# Designing a minibinder against an allene oxide cyclase barrel-like protein

The site posed a problem of mixed chemistry. A proline-rich loop, with few backbone hydrogen-bond donors, ran beside nonpolar strand residues and several acidic side chains. A binder had to cover the nonpolar surface while leaving those charges solvated or paired. The target was an allene oxide cyclase barrel-like domain-containing protein from Actinomycetes.

Target sequence: MRRQTLLLRFEPRATPPTDDPPTFDVTSGPGTVTLLEGDEDGVPTSARYASHVTMTGEDTFEETGEITFDGGSFTLSTPIPGVMQEFPESGMVLGAVTWRVQGSGRFSGASGLVSSNFAFQTDGSGAIEEQVARIVLP

Starting binder, a helical protein of 71 residues: MKELLEEVKKSKEEMKKFLEENDDDDEIEKKKRKLRDRVIKLAKKYAGEPLSQSDAYKIIKFFRFLSLARR

The predicted pose of the binder on its target:
Amino acid sequence: MRRQTLLLRFEPRATPPTDDPPTFDVTSGPGTVTLLEGDEDGVPTSARYASHVTMTGEDTFEETGEITFDGGSFTLSTPIPGVMQEFPESGMVLGAVTWRVQGSGRFSGASGLVSSNFAFQTDGSGAIEEQVARIVLP
Amino acid sequence: MKELLEEVKKSKEEMKKFLEENDDDDEIEKKKRKLRDRVIKLAKKYAGEPLSQSDAYKIIKFFRFLSLARR
Repeated sequence: MRRQTLLLRFEPRATPPTDDPPTFDVTSGPGTVTLLEGDEDGVPTSARYASHVTMTGEDTFEETGEITFDGGSFTLSTPIPGVMQEFPESGMVLGAVTWRVQGSGRFSGASGLVSSNFAFQTDGSGAIEEQVARIVLP
Repeated sequence: MKELLEEVKKSKEEMKKFLEENDDDDEIEKKKRKLRDRVIKLAKKYAGEPLSQSDAYKIIKFFRFLSLARR
């Protein structure tokens, strides 16, 4: 078994929420991929993702989707709800979510967990999403 | 997209004013449904257009505001 720890960096965009409770799609990419630790073989340099989000409570959400690389992908889902919360005095929304992932194509047989942290200014002046992926490969 | 974001802002203000002037639960629920449906219709019109997470969050907060709104 091989392992890789990857840092992924994205700047996501959403679609207008259309339901009650709100649901929407998120897309991001291309984003950067950096190996932090582990096997250097087969590490991609870029990625994109697309997902579908459903708000499940005041500050919680579920998410499914896919991270795509050249020649392979990970499907993703939330084993526990993600959270995002406004901090009004700072003008920020901060969030965190865990994705369980399974690989396909060049990543067939790979699995792992991804921890995503994201933040955006409520006035629209900036956004960032950073993910640490811990992947086990055959 | 600017039209959607302006409608969200306008509808929130309209609901706040309605709540100051009305205390009939049935009329309040009718108003909530009307404003919600107006915003959803515009959101569907622009469903193919991406927007920032900040702007999406404003729409999410609007729906939460309506669900909690009462005299």

All structures and outcomes described here were predicted computationally, and none was checked by experiment. Each design was made from, and compared with, the best one so far, called the template.

## 1. R36H and E49L

Computed binding went down sharply with R36H and E49L. Binder R36, in helix 2, had rested against target D20, while loop residue E49 had only grazed target A14, T15 and P16. The variant could not be placed reliably on the target, so neither its contacts nor the responsible mutation could be identified.

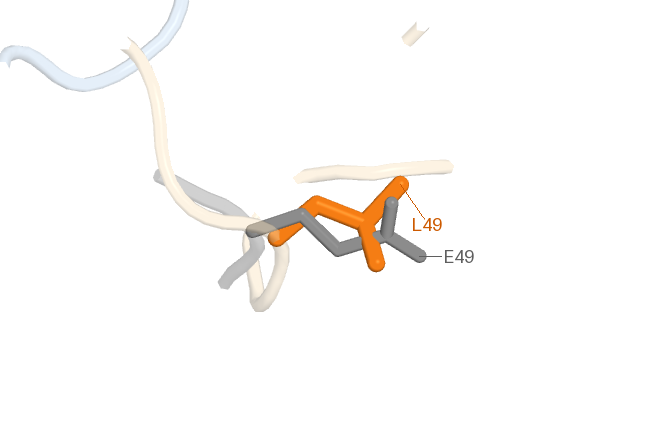
E49L is shown with the variant laid onto the earlier pose, the old side chain gray and the new one orange; target residues, blue in close-ups, are too distant to appear here. Only one of the repeated predictions is pictured each time, with dashes for its possible hydrogen bonds; the text counts only contacts that most of the models share.

## 2. L51M

L51M was predicted to improve binding greatly, and this design became the template. The binder loop residue kept its backbone-to-backbone hydrogen bond with target A14 and its packing on T15 and P16. It lost a backbone hydrogen bond to target R13 but added packing on A14. Unbranched, flexible methionine may have followed the target loop more closely than leucine could.

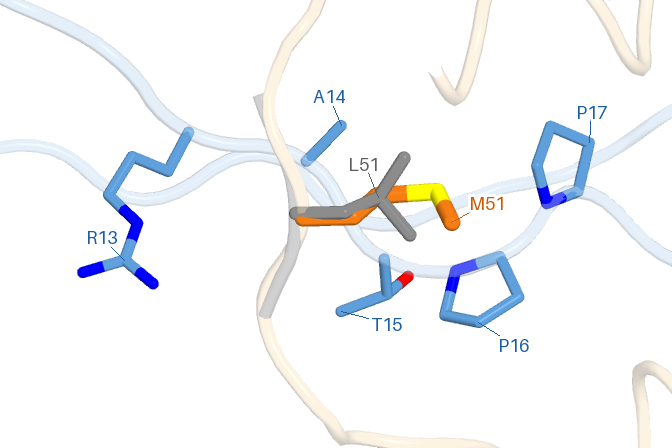
L51M is shown beside target R13, A14, T15, P16 and P17.

## 3. R64Q

R64Q was predicted to be strongly deleterious. In helix 3, the arginine had lain against target E58 and hydrogen-bonded to its backbone. The glutamine bonded instead to target E130, with the binder in a different pose. The long, positive side chain probably helped anchor the helix at this acidic loop.

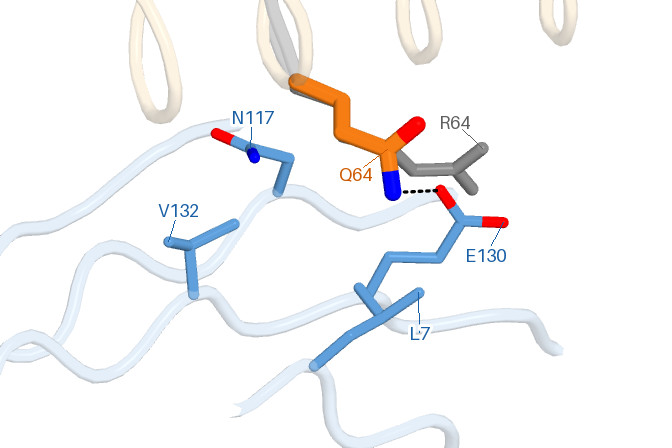
R64Q is shown with the old binder laid onto the new pose, near target L7, N117, E130 and V132.

## 4. M51T and Q53L

Together, M51T and Q53L were predicted to be neutral and were not kept. Binder T51 preserved the backbone bond with target A14 but lost methionine's packing. In helix 3, L53 added target R13 and A14 to glutamine's contacts with P12 and F120, and binder I59 gained target P16. The gains and losses may have cancelled.

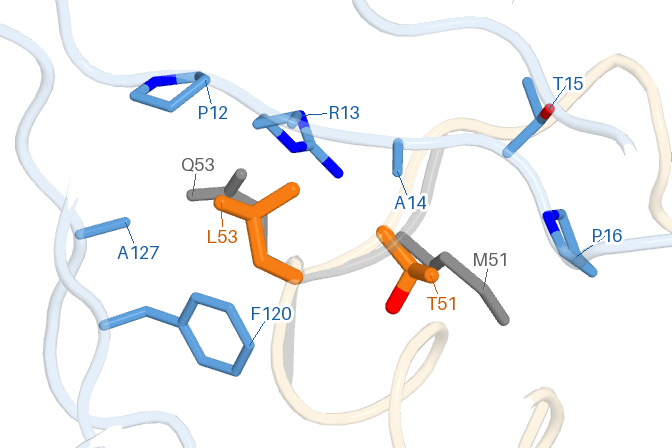
M51T and Q53L are shown with target P12 through P16, F120 and A127.

## 5. I40K

I40K left computed binding essentially unchanged, and the template stood. This helix 2 position still contacted target D19, and the lysine added a salt bridge to it. The cost of desolvating the charges may have offset their attraction.

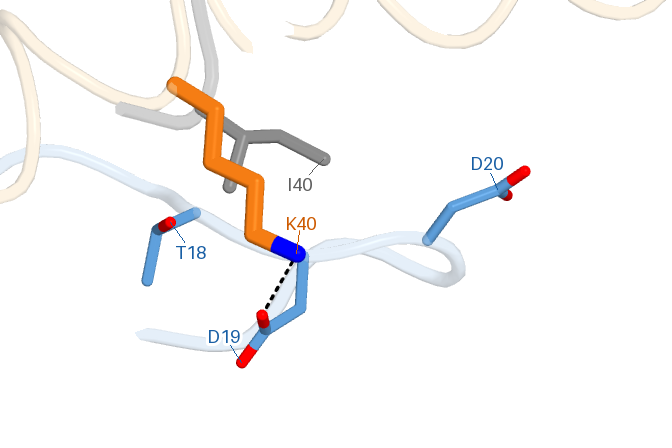
I40K is shown beside target T18, D19 and D20.

## 6. M1W and Y57F

The pair M1W and Y57F was predicted to impair binding severely. At the binder's N-terminus, M1 had touched target P16, whereas W1 found no lasting partner. In helix 3, F57 retained tyrosine's contacts with target M84, E86, V93 and F120. Binder M51 lost its packing on target A14, while binder I59 gained target P16. The N-terminal change, the missing hydroxyl or both could have been responsible.

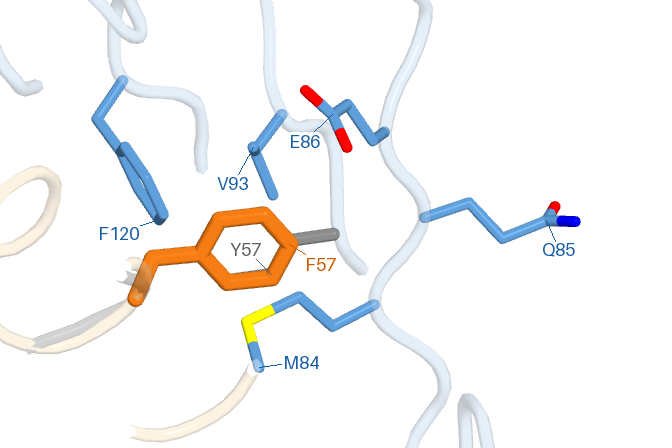
Y57F is shown among target M84, Q85, E86, V93 and F120.

## 7. E49Q

Computed binding held about level with E49Q, which was not carried forward. Both side chains at this binder loop position only skimmed target A14, T15 and P16, suggesting that the negative charge mattered little.

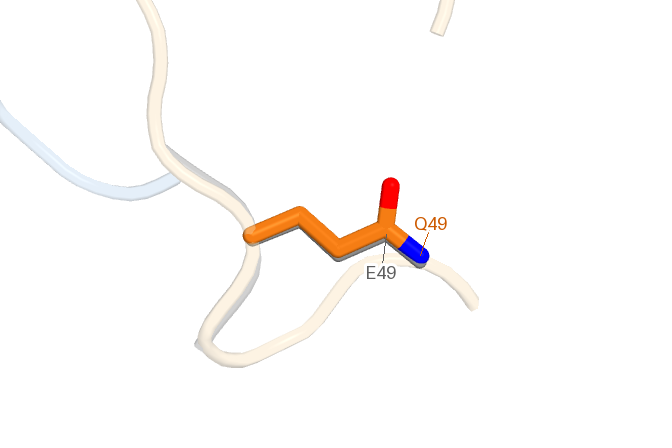
E49Q is shown with no target residue near enough to draw.

## 8. S54G and Y57A

With S54G and Y57A, both in helix 3, computed binding went down. Glycine gave up serine's packing on target T122 and its hydrogen bond to that residue's backbone. Alanine still reached target F120, but no longer M84, E86 or V93. A new contact between binder S52 and target G124 apparently did not make up for trimming both side chains.

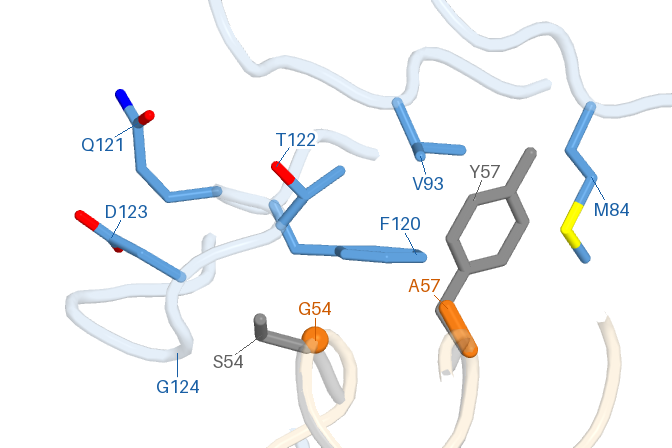
S54G and Y57A are shown with target M84, V93 and F120 through G124.

## 9. S54E

A large drop in computed binding followed S54E. Serine had hydrogen-bonded to the backbone of target T122, but glutamate made no consistent contact, and the binder changed pose. A longer, charged side chain unable to donate a hydrogen bond probably fitted poorly against this loop, which also carried the acidic D123.

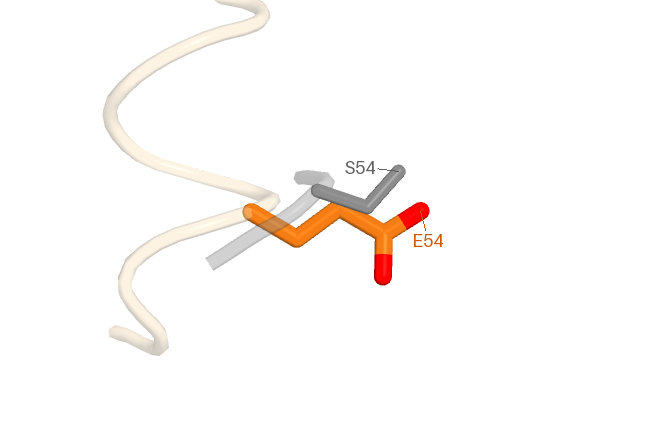
S54E is shown with the old binder laid onto the new pose and no target residue within drawing distance.

## 10. G48S and E49Q

Combining G48S with E49Q was predicted to be highly deleterious. These binder loop residues had brushed the target around T15 and P16; in an altered pose, both lay loosely near target E89. Because E49Q alone had been neutral, G48S was the likelier cause. Glycine may have allowed a loop conformation that serine disfavored.

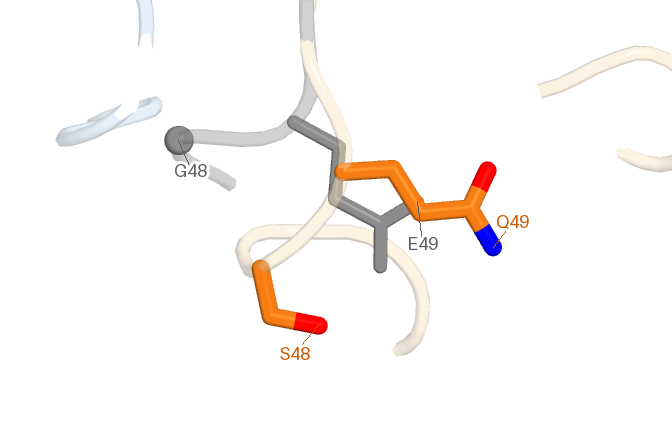
G48S and E49Q are shown with the old binder laid onto the new pose, too far from any target residue for it to be drawn.

## 11. Q53M and I60L

Computed binding went up with Q53M and I60L, and both helix 3 mutations entered the template. Binder M53 kept target P12 and F120 and added R13 and A14. Binder L60 kept target P17, F24 and M55 and added P22, while binder F63 gained target P17. Fuller nonpolar coverage of the proline-rich loop was a plausible explanation, although neither mutation was tested alone.

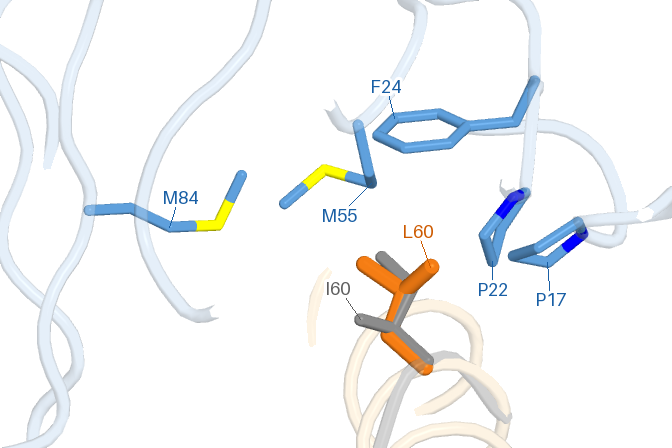
I60L is shown among target P17, P22, F24, M55 and M84.

## 12. Y57K

Y57K was predicted to impair binding. The binder's tyrosine had spanned target M84, E86, V93 and F120, whereas lysine touched only F120 and formed no salt bridge with E86. This largely nonpolar strand surface seemed to suit a broad ring better than a slender, charged chain.

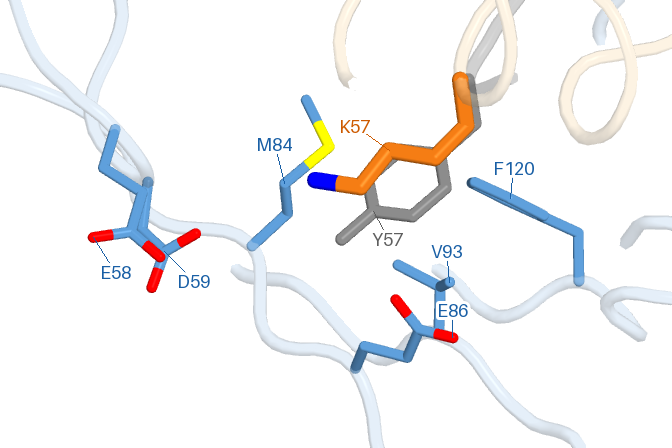
Y57K is shown with target E58, D59, M84, E86, V93 and F120.

## 13. A43M

A43M sent computed binding down steeply. Alanine in helix 2 had scarcely met target P16, P17 and T18. Methionine pressed against both prolines, and binder M53 gained target V26. However, binder I40 lost target D19, and binder K44 lost both its packing on target T18 and its salt bridge with D19. The extra bulk may have pushed helix 2 away from these partners.

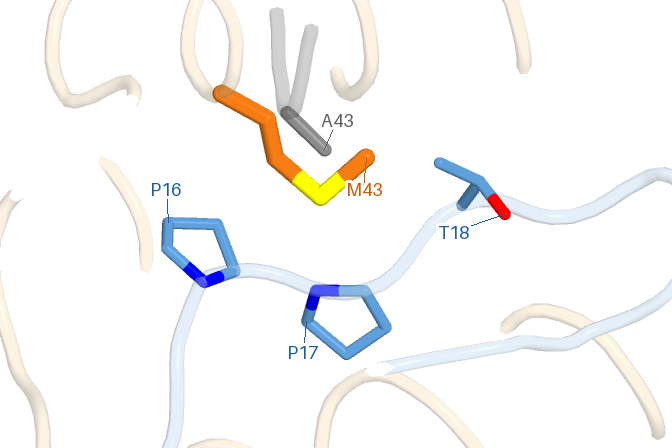
A43M is shown beside target P16, P17 and T18.

## 14. K44T and I59Y

K44T with I59Y was predicted to impair binding greatly. In helix 2, the short, neutral threonine lost lysine's contact with target T18 and its salt bridge with D19. In helix 3, Y59 still met target P17, but binder A56 and L60 no longer did. Lost charge pairing and crowding around the proline could each have contributed.

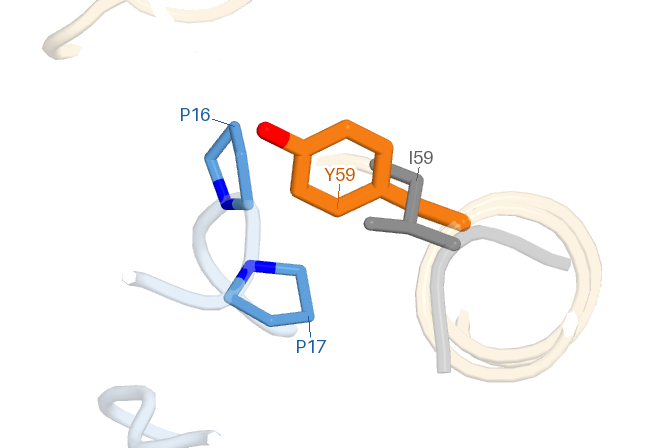
I59Y is shown next to target P16 and P17.

## 15. P50L

P50L was predicted to be beneficial and joined the template. In the binder loop, proline had rested on target R13. Leucine kept that contact, added target A14 and hydrogen-bonded to R13 through its own backbone. Removing the proline ring may have let the loop settle more favorably, even though binder M51 lost target T15 and binder M53 lost target A14.

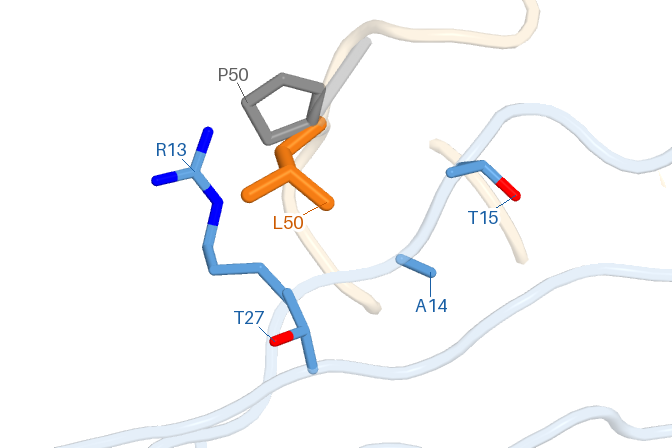
P50L is shown with target R13, A14, T15 and T27.

## 16. A43H

Computed binding went down with A43H. Where alanine had made only glancing contact, histidine packed against target P16 and T18 and hydrogen-bonded to the backbone of P16 and P17. Binder M53 and F63 gained target A127 and T18, respectively. Binder R36, however, traded its packing and salt bridge with target D20, and its bond to the D19 backbone, for a salt bridge with D19. As with methionine, a larger residue here appeared to disturb other helix 2 contacts.

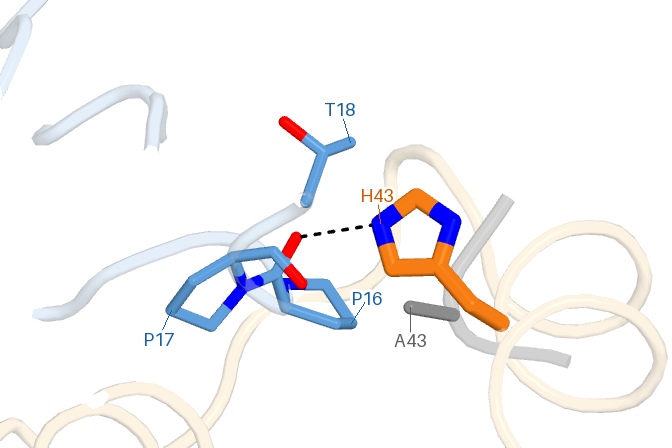
A43H is shown alongside target P16, P17 and T18.

## 17. A56E

A56E was predicted to be deleterious. Alanine in helix 3 had sat against target P17, and glutamate also reached A14 and F24. Binder M53 regained target A14, but binder R36 lost its bond to the target D19 backbone, and binder I59 lost target P16. Placing an unpaired carboxylate among nonpolar residues probably cost more than the added packing returned.

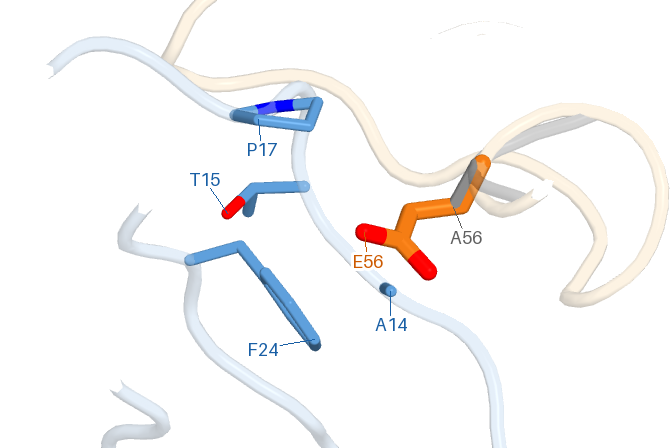
A56E is shown among target A14, T15, P17 and F24.

## The final design

The best overall was design 15, which carried P50L, L51M, Q53M and I60L. Its computed binding was far better than that of the starting binder, and its interface was predicted with confidence.

Final sequence: MKELLEEVKKSKEEMKKFLEENDDDDEIEKKKRKLRDRVIKLAKKYAGELMSMSDAYKILKFFRFLSLARR

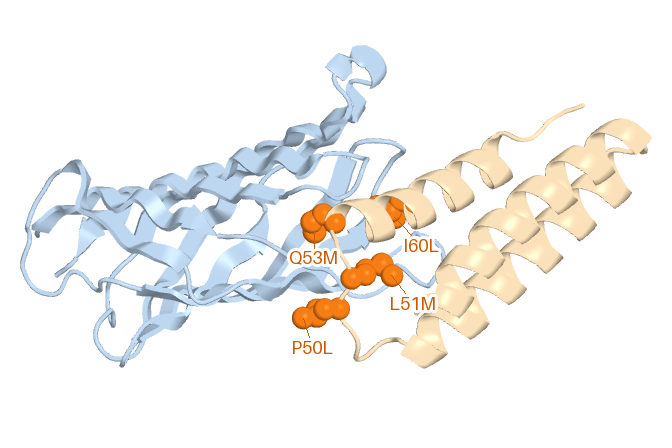
The whole final complex is shown with the target pale blue, the binder pale orange and the side chains that differ from the start as orange spheres.

## What this target wants from a binder

The predictions favored nonpolar side chains along the target's proline-rich loop and adjoining strands: leucine at binder position 50, methionine at 51, and methionine at 53 together with leucine at 60. Backbone hydrogen bonds from positions 50 and 51 to target R13 and A14 accompanied this packing. Tyrosine was preferred at binder position 57, spread over target M84, E86, V93 and F120.

Around that core, the models favored a small hydrogen-bonding serine at binder position 54, against target T122, and arginine at 64, near target E58 and D59. Binder R36, K44 and K61 also paired with target D20, D19 and E86, respectively, although their separate contributions were not isolated and an extra salt bridge from position 40 brought no predicted gain.

The predictions argued against bulk at binder position 43, glutamate at 54 or 56, lysine at 57, glutamine at 64 and, probably, replacing glycine at 48. They favored modest changes in nonpolar shape that left the surrounding polar anchors in place.